Mutating a nanobody against a Varibaculum HTH iclR-type domain-containing protein

The target is an HTH iclR-type domain-containing protein from Varibaculum: MIAVAEKRFKPGGFRRAVWEVEGAPTARFVALVLSVLADNAGFVEQPVFRVAEITGYNVRTVQRVLSRLVGAGVVQQFGLRFGAVRLIDRQSEVA

Our starting nanobody, numbered sequentially like the target, is: DVQLQASGGGSVQAGGSLRLSCVASQNISLFYTMGWYRQVPGSQRERVALIGSDSTAYAGSVEGRFTISRDNAKNSIYLQMNNLKPEDSAVYYCRAIGYGDYWGQGTQVTVSS

Modelled complex:
């Protein structure tokens, strides 16, 4: 690994990035749950259903919040509505 | 239910190439995240590549060597694997993530030194 070290997803960086762009408690709770569910690369592979199950929010609420987080640039969507997402941590790429 | 059928595995010398295919039983590629995963015996399945409607992502260990692609007309995704290494040897599985979570049958890839 000579040119660039492979980075690991930093859940705290993601949460801080969300806090800077979202004030609503609902959005912050969804983001917190996403950060717990994410794997080492920052992916959550069934985010809508898993977040709804954990938070008790209905699917429509979770979808709406996820859409806001995607629009804010802190979540990257890999499919329409129910597909996997990647969480964008705000931590520096610099080691 | 969505059914996925993976094929294209085989044996190849290090440095060689293989192309894996996965055919879905219905049109899910527009609305699903599709992906390739691999598993070595005794380990967890690991994500190799994902493809969404307009995004792709790769595991760091395969970036620059593997390319995921999609043919919506054939309800298929592909994994072009170039410059194969012995550590790429595994059973490869395709997956569709959407309203459901569906896995294909594995196809064995074996890379010899």
């Amino acid at each position: 690994m000579i040119a660039v070290a492979e980075k690991r997803f930093k859940p705290g960086g993601f949460r801080r990035a969300v806090w800077e762009v979202e004030g609503a408690p609902t959005a912050r709770f969804v983001a917190l749950v996403l950060s717990v569910l994410a794997d080492n690369a920052g992916f959550v592979e069934q985010p809508v259903f898993r977040v709804a199950e954990i938070t008790g929010y209905n699917v429509r609420t979770v979808q709406r919040v996820l859409s806001r987080l995607v629009g804010a640039g802190v979540v990257q969507q890999f499919g329409l509505r129910f597909g996997a997402v990647r969480l964008i941590d705000r931590q520096s790429e610099v080691a | 239910d969505v059914q996925l059928q993976a094929s294209g595995g085989g044996s190849v010398q290090a440095g060689g190439s293989l192309r894996l295919s996965c055919v879905a039983s219905q049109n899910i590629s527009l609305f699903y995240t599709m992906g390739w995963y691999r598993q070595v015996p005794g380990s967890q399945r690991e994500r190799v590549a994902l493809i969404g409607s307009d995004s792709t992502a790769y595991a760091g260990s395969v970036e620059g060597r593997f390319t995921i692609s999609r043919d919506n007309a054939k309800n298929s995704i592909y994994l072009q694997m170039n410059n194969l290494k012995p550590e790429d040897s595994a059973v490869y599985y395709c997956r569709a993530i959407g309203y459901g979570d569906y896995w294909g049958q594995g196809t064995q890839v074996t890379v010899s030194s």

Every structure and binding effect you meet here is a computational prediction, and none is a measurement.

Mutant 1. After S53L, the binder is predicted to show about the same affinity as the baseline, our best design so far. Serine and leucine at this CDR2 position both only graze target F78, so the extra hydrocarbon finds little to pack against.

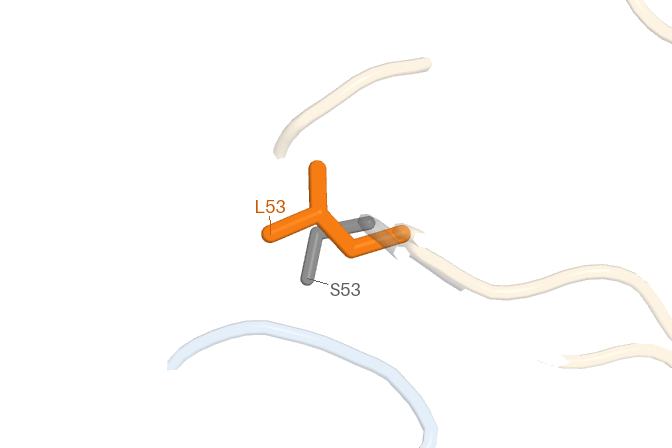
S53L, with the old side chain gray and the new one orange; target residues are blue in these close-ups, though none is near enough to draw here. In every panel, a dashed line is a polar contact in that particular model; the text counts only contacts that most of the models share.

Mutant 2. If L30W is tested, we expect it to come out level with the baseline. In CDR1, leucine brushes target L80, while tryptophan packs against it. That added contact apparently counts for little, and we keep leucine.

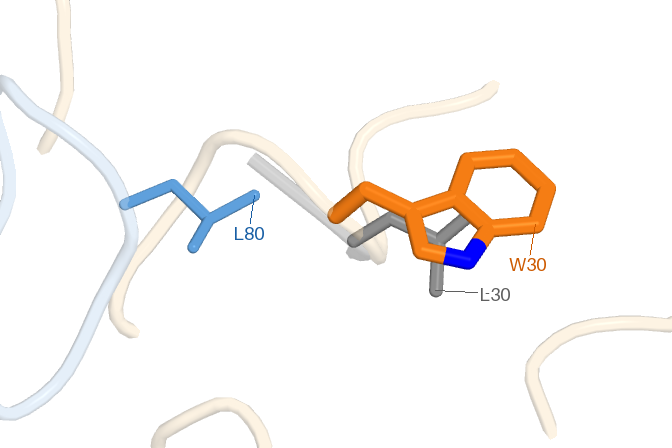
L30W beside target L80.

Mutant 3. The predicted outcome of T33Q for target engagement is a large loss. This CDR1 threonine hydrogen-bonds to the backbone of target F78 and A84 and packs on both. With glutamine, no reliable complex emerges. It can hydrogen-bond too, but is probably too long for so close a fit.

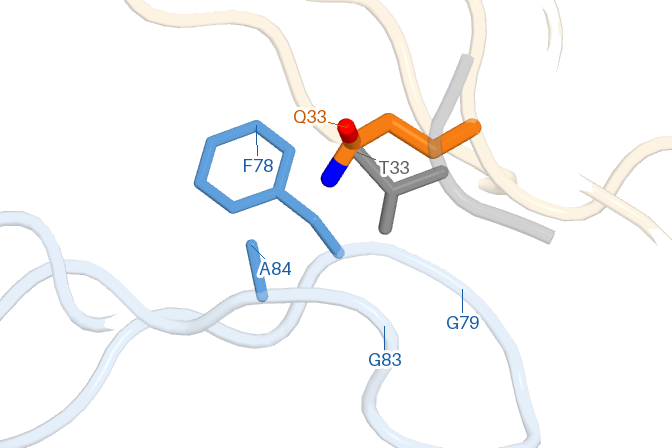
T33Q with target F78, G79, G83 and A84.

Mutant 4. Carrying L30V, the binder forms a modelled interaction that roughly matches the baseline's. The shorter valine gives up the light touch on target L80. Binder Y37 also stops packing on target E45, and binder I97 on target Q46, without evident cost.

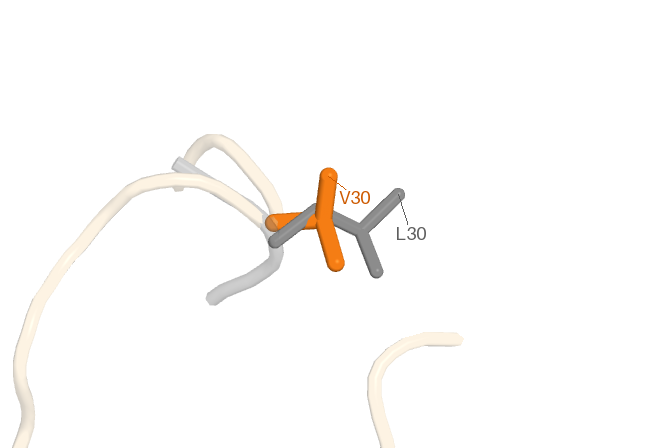
L30V, with no target residue close enough to draw.

Mutant 5. After Y32K, we predict a large drop in affinity. This CDR1 tyrosine only skims target F78, yet the lysine mutant has no dependable binding pose. The contacts don't explain that; perhaps the ring supports the loop between binder F31 and T33.

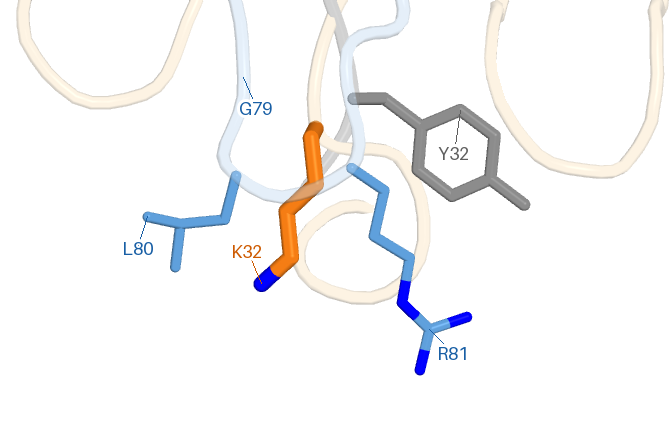
Y32K with target G79, L80 and R81.

Mutant 6. If R95S is tested, it should, by prediction, fall far behind the baseline. This CDR3 arginine makes a salt bridge with target E45. Serine has neither its charge nor its reach, which probably explains why the binder cannot be placed with confidence.

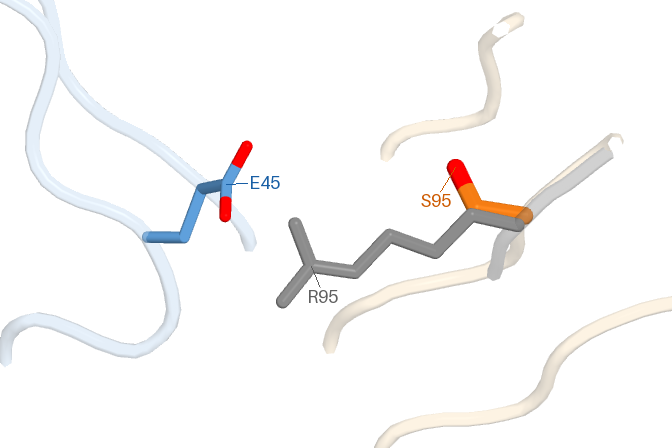
R95S opposite target E45.

Mutant 7. For I51L, the computed outcome is essentially no change. Both isomers sit at the fringe of target F78, so moving the branch point of this CDR2 side chain seems to matter little.

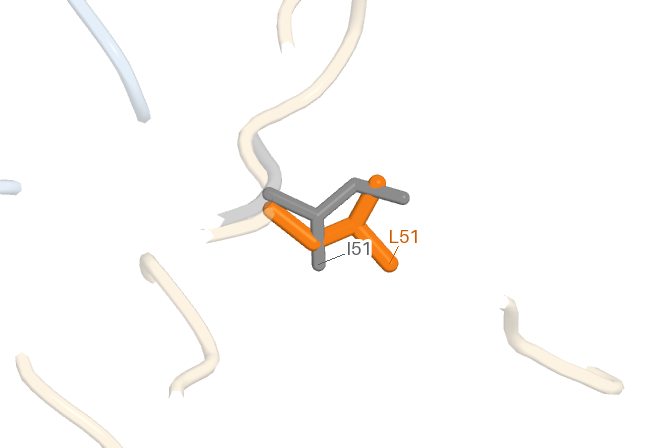
I51L, with no target residue in drawing range.

Mutant 8. Carrying R95T, the binder is predicted to interact far more weakly than the baseline. Threonine, short and neutral, cannot replace the salt bridge to target E45, and again we get no trustworthy pose.

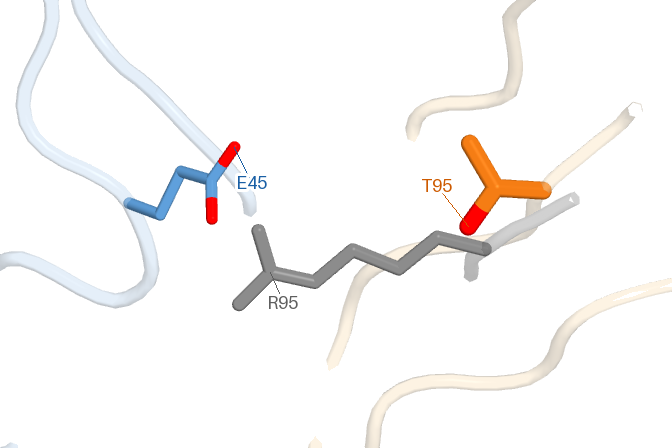
R95T opposite target E45.

Mutant 9. After L30F, predicted affinity stays about where it is. Phenylalanine, like leucine, only glances off target L80. Hydrophobic side chains from valine to tryptophan thus appear interchangeable here, and we still have our starting design.

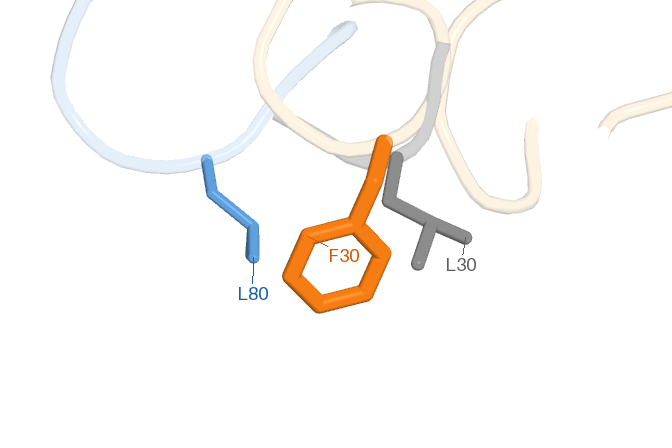
L30F beside target L80.

Mutant 10. If G98L is tested, we expect it to come out ahead of the baseline. The CDR3 glycine hardly reaches target F49 and F82, whereas leucine packs on target R81, whose long aliphatic stem can suit a hydrophobic partner. CDR1 engages more closely too: L30 packs on target L80, and F31 packs on target R81 and forms a backbone-to-backbone hydrogen bond with it. These gains seem to outweigh the packing lost by binder T33, I97 and Y99 on target A84, E45 and F82, respectively. G98L enters the baseline.

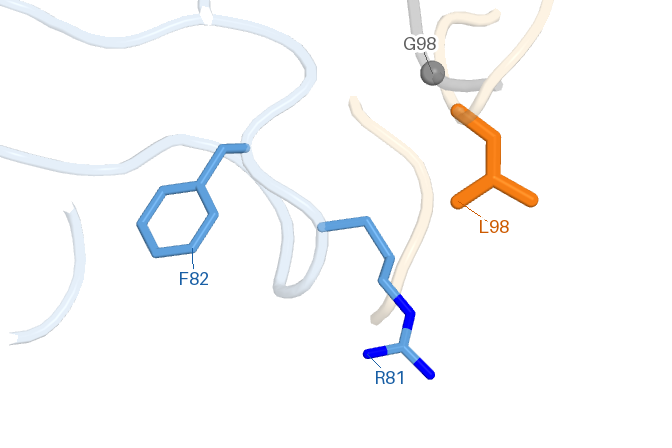
G98L with target R81 and F82.

Mutant 11. The predicted result of D54Q is a severe loss of engagement, with no credible pose. This CDR2 aspartate has no persistent target contact, so contacts offer no explanation. Aspartate often stabilizes tight turns, and it may do so here.

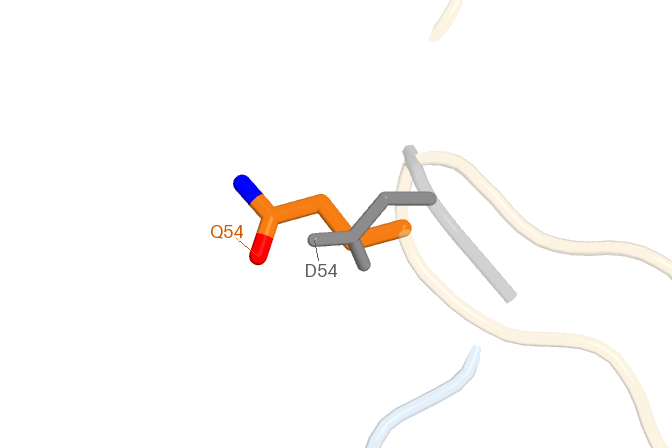
D54Q, with no target residue near enough to show.

Mutant 12. Carrying T33V, the binder forms a weaker modelled interaction than the baseline. Threonine now hydrogen-bonds to the backbone of target F78, G83 and A84. Valine, nearly identical in shape, packs on those residues but has no hydroxyl to bond with them. Binder F31's backbone bond to target R81 also disappears. Together with T33Q, this suggests the site needs both compactness and a hydroxyl.

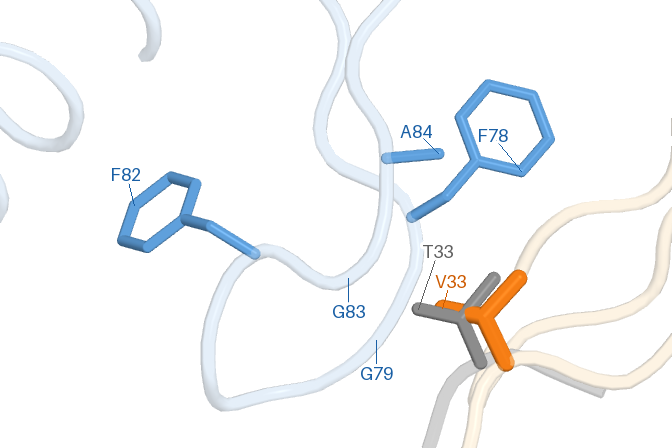
T33V with target F78, G79, F82, G83 and A84.

Mutant 13. After L50M, the binder shows a predicted loss in affinity. This CDR2 leucine packs on target F43, and methionine reaches both F43 and F78. However, binder F31 again loses its backbone bond to target R81. The longer, more flexible side chain may shift how the binder sits.

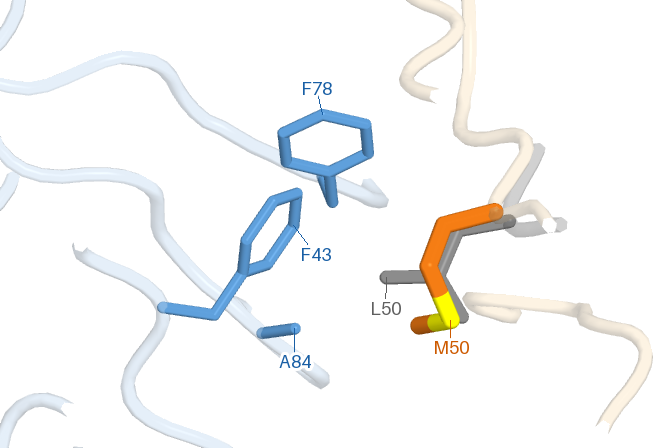
L50M with target F43, F78 and A84.

Mutant 14. If R95Y is tested, we expect it to trail the baseline by a wide margin. Tyrosine is bulky but uncharged, so the salt bridge to target E45 is gone, and no convincing complex forms. Since serine and threonine fare as poorly, positive charge is the likely requirement.

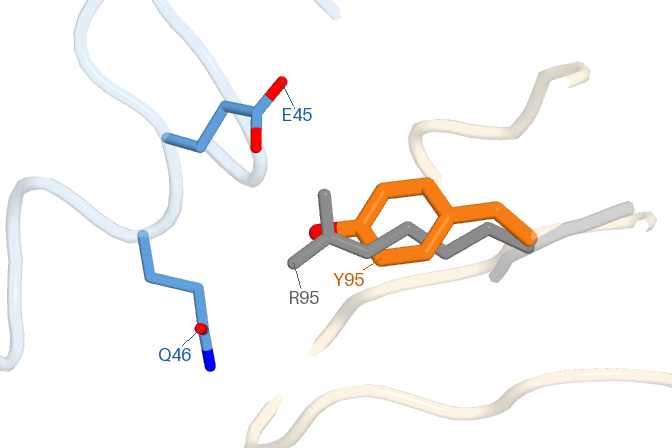
R95Y laid onto the earlier design's pose, with target E45 and Q46.

Mutant 15. For G100F, the computed outcome is improved engagement. The CDR3 glycine scarcely meets target Q46, while phenylalanine packs on target F49. Its binder neighbor Y99 gives up a hydrogen bond and packing with target R81, and settles against target V48, F49 and V59. Covering this hydrophobic, helical patch plausibly repays the exchange. We carry G100F forward alongside G98L.

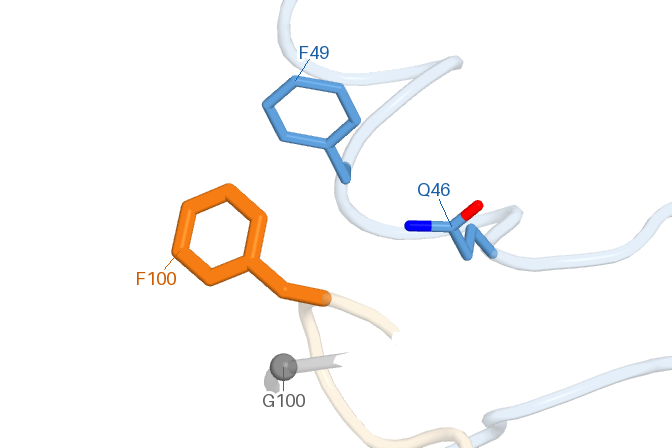
G100F with target Q46 and F49.

Mutant 16. Carrying D54Q on this updated baseline, the binder is predicted to interact much more weakly. As before, the aspartate has no lasting target contact and the glutamine mutant finds no reliable pose. The repeat is consistent with a role in shaping CDR2.

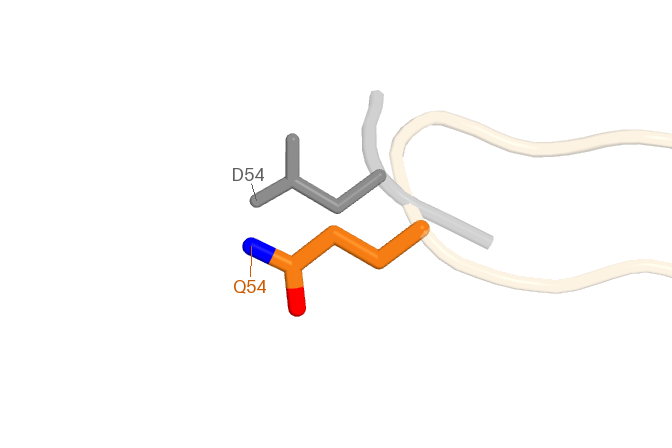
D54Q in the updated design, with no target residue close enough to draw.

Mutant 17. After G52Q, predicted affinity falls steeply. This CDR2 glycine lightly touches target F78 and G79, and with glutamine the binder has no well-defined placement. There is probably too little room for that side chain, or the loop may need glycine's backbone freedom.

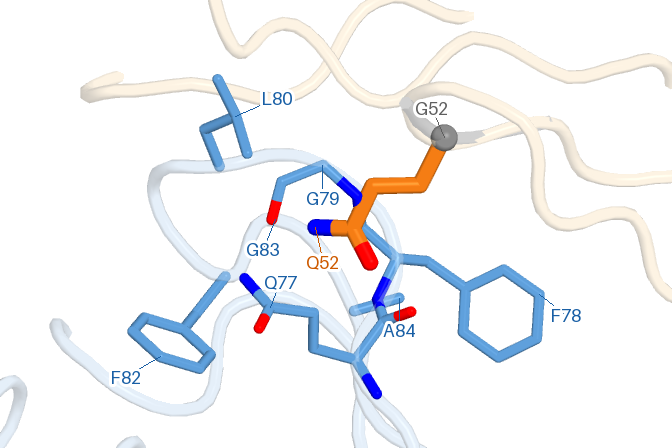
G52Q laid onto the earlier design's pose, with target residues including F78, G79 and L80.

Mutant 18. If F31L is tested, we expect it to finish ahead of the baseline. Both CDR1 residues pack on target L80 and R81 and make the backbone bond to R81, so the contacts don't account for the gain. The smaller leucine may simply fit more comfortably. F31L joins the baseline.

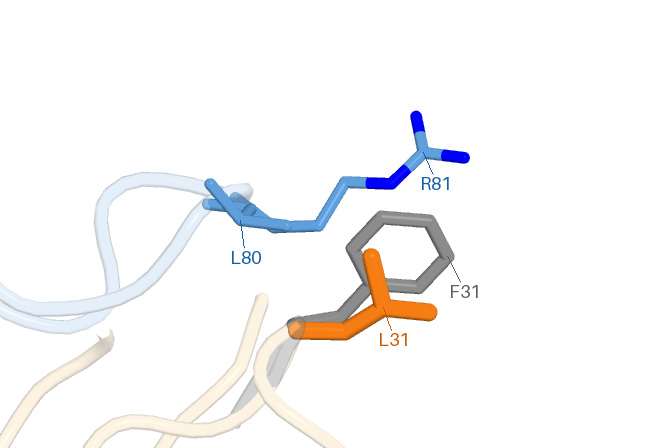
F31L with target L80 and R81.

Mutant 19. The predicted outcome of T56I is stronger engagement. This CDR2 threonine only brushes target F78. Isoleucine packs on target M1 and A3, and its backbone hydrogen-bonds to that of target I2 and V4. Binder D54 and Y58 gain backbone bonds to target I2 and V4, respectively, and binder R47 gains a salt bridge to target E6. Isoleucine is hydrophobic and favors extended structure, so it probably helps CDR2 pair with the target's N-terminal strand. We keep T56I.

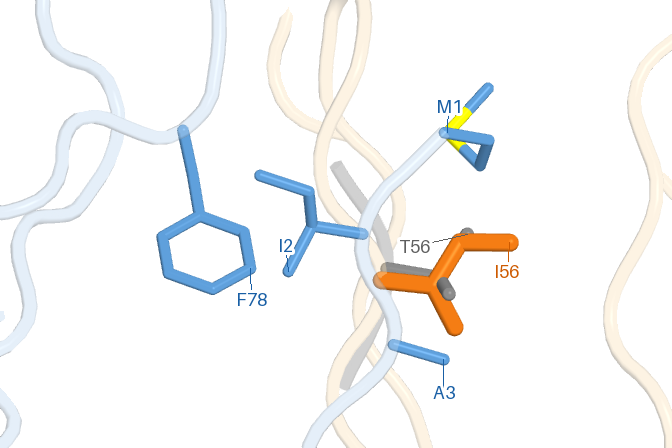
T56I with target M1, I2, A3 and F78.

Our best design combines F31L, T56I, G98L and G100F. It has a confidently modelled interface and is predicted to bind far better than the starting nanobody: DVQLQASGGGSVQAGGSLRLSCVASQNISLLYTMGWYRQVPGSQRERVALIGSDSIAYAGSVEGRFTISRDNAKNSIYLQMNNLKPEDSAVYYCRAILYFDYWGQGTQVTVSS

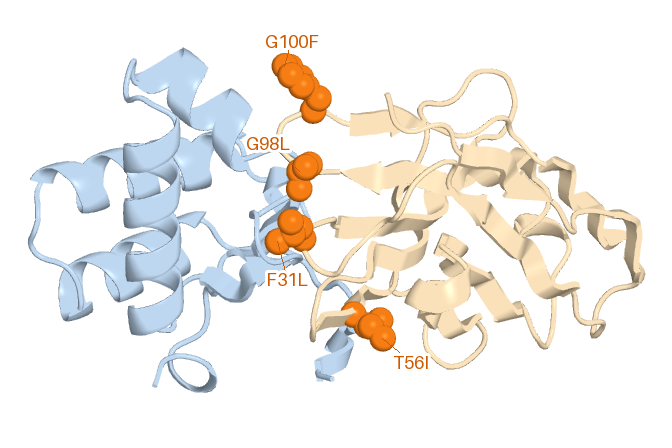
The final complex, with the target pale blue, the binder pale orange and the side chains that differ from the start as orange spheres.

So what does this target want? The predictions favor positive charge facing its acidic residues: arginine at binder 95 for target E45, supported by binder Y37's hydrogen bond to E45 and binder R47's salt bridges to target E6, D39 and E45. They favor a compact, hydroxyl-bearing threonine at binder 33, against the backbone of target F78, G83 and A84, and leucine at binder 50, on target F43 and F78.

Around that core, they favor hydrophobic side chains: leucine at binder 31 and 98 for the target's L80–R81 loop, and isoleucine at binder 56 for its N-terminal strand. Phenylalanine is preferred to glycine at binder 100, although in the final model it is neighboring Y99 that holds target V48, F49 and V59.

Finally, the predictions argue against neutralizing binder R95, lengthening T33 or removing its hydroxyl, and putting methionine at 50. They also favor preserving binder Y32, G52 and D54, where the substitutions tried are costly despite little or no target contact beforehand. The hydrophobic swaps tried at binder 30, 51 and 53 make little predicted difference.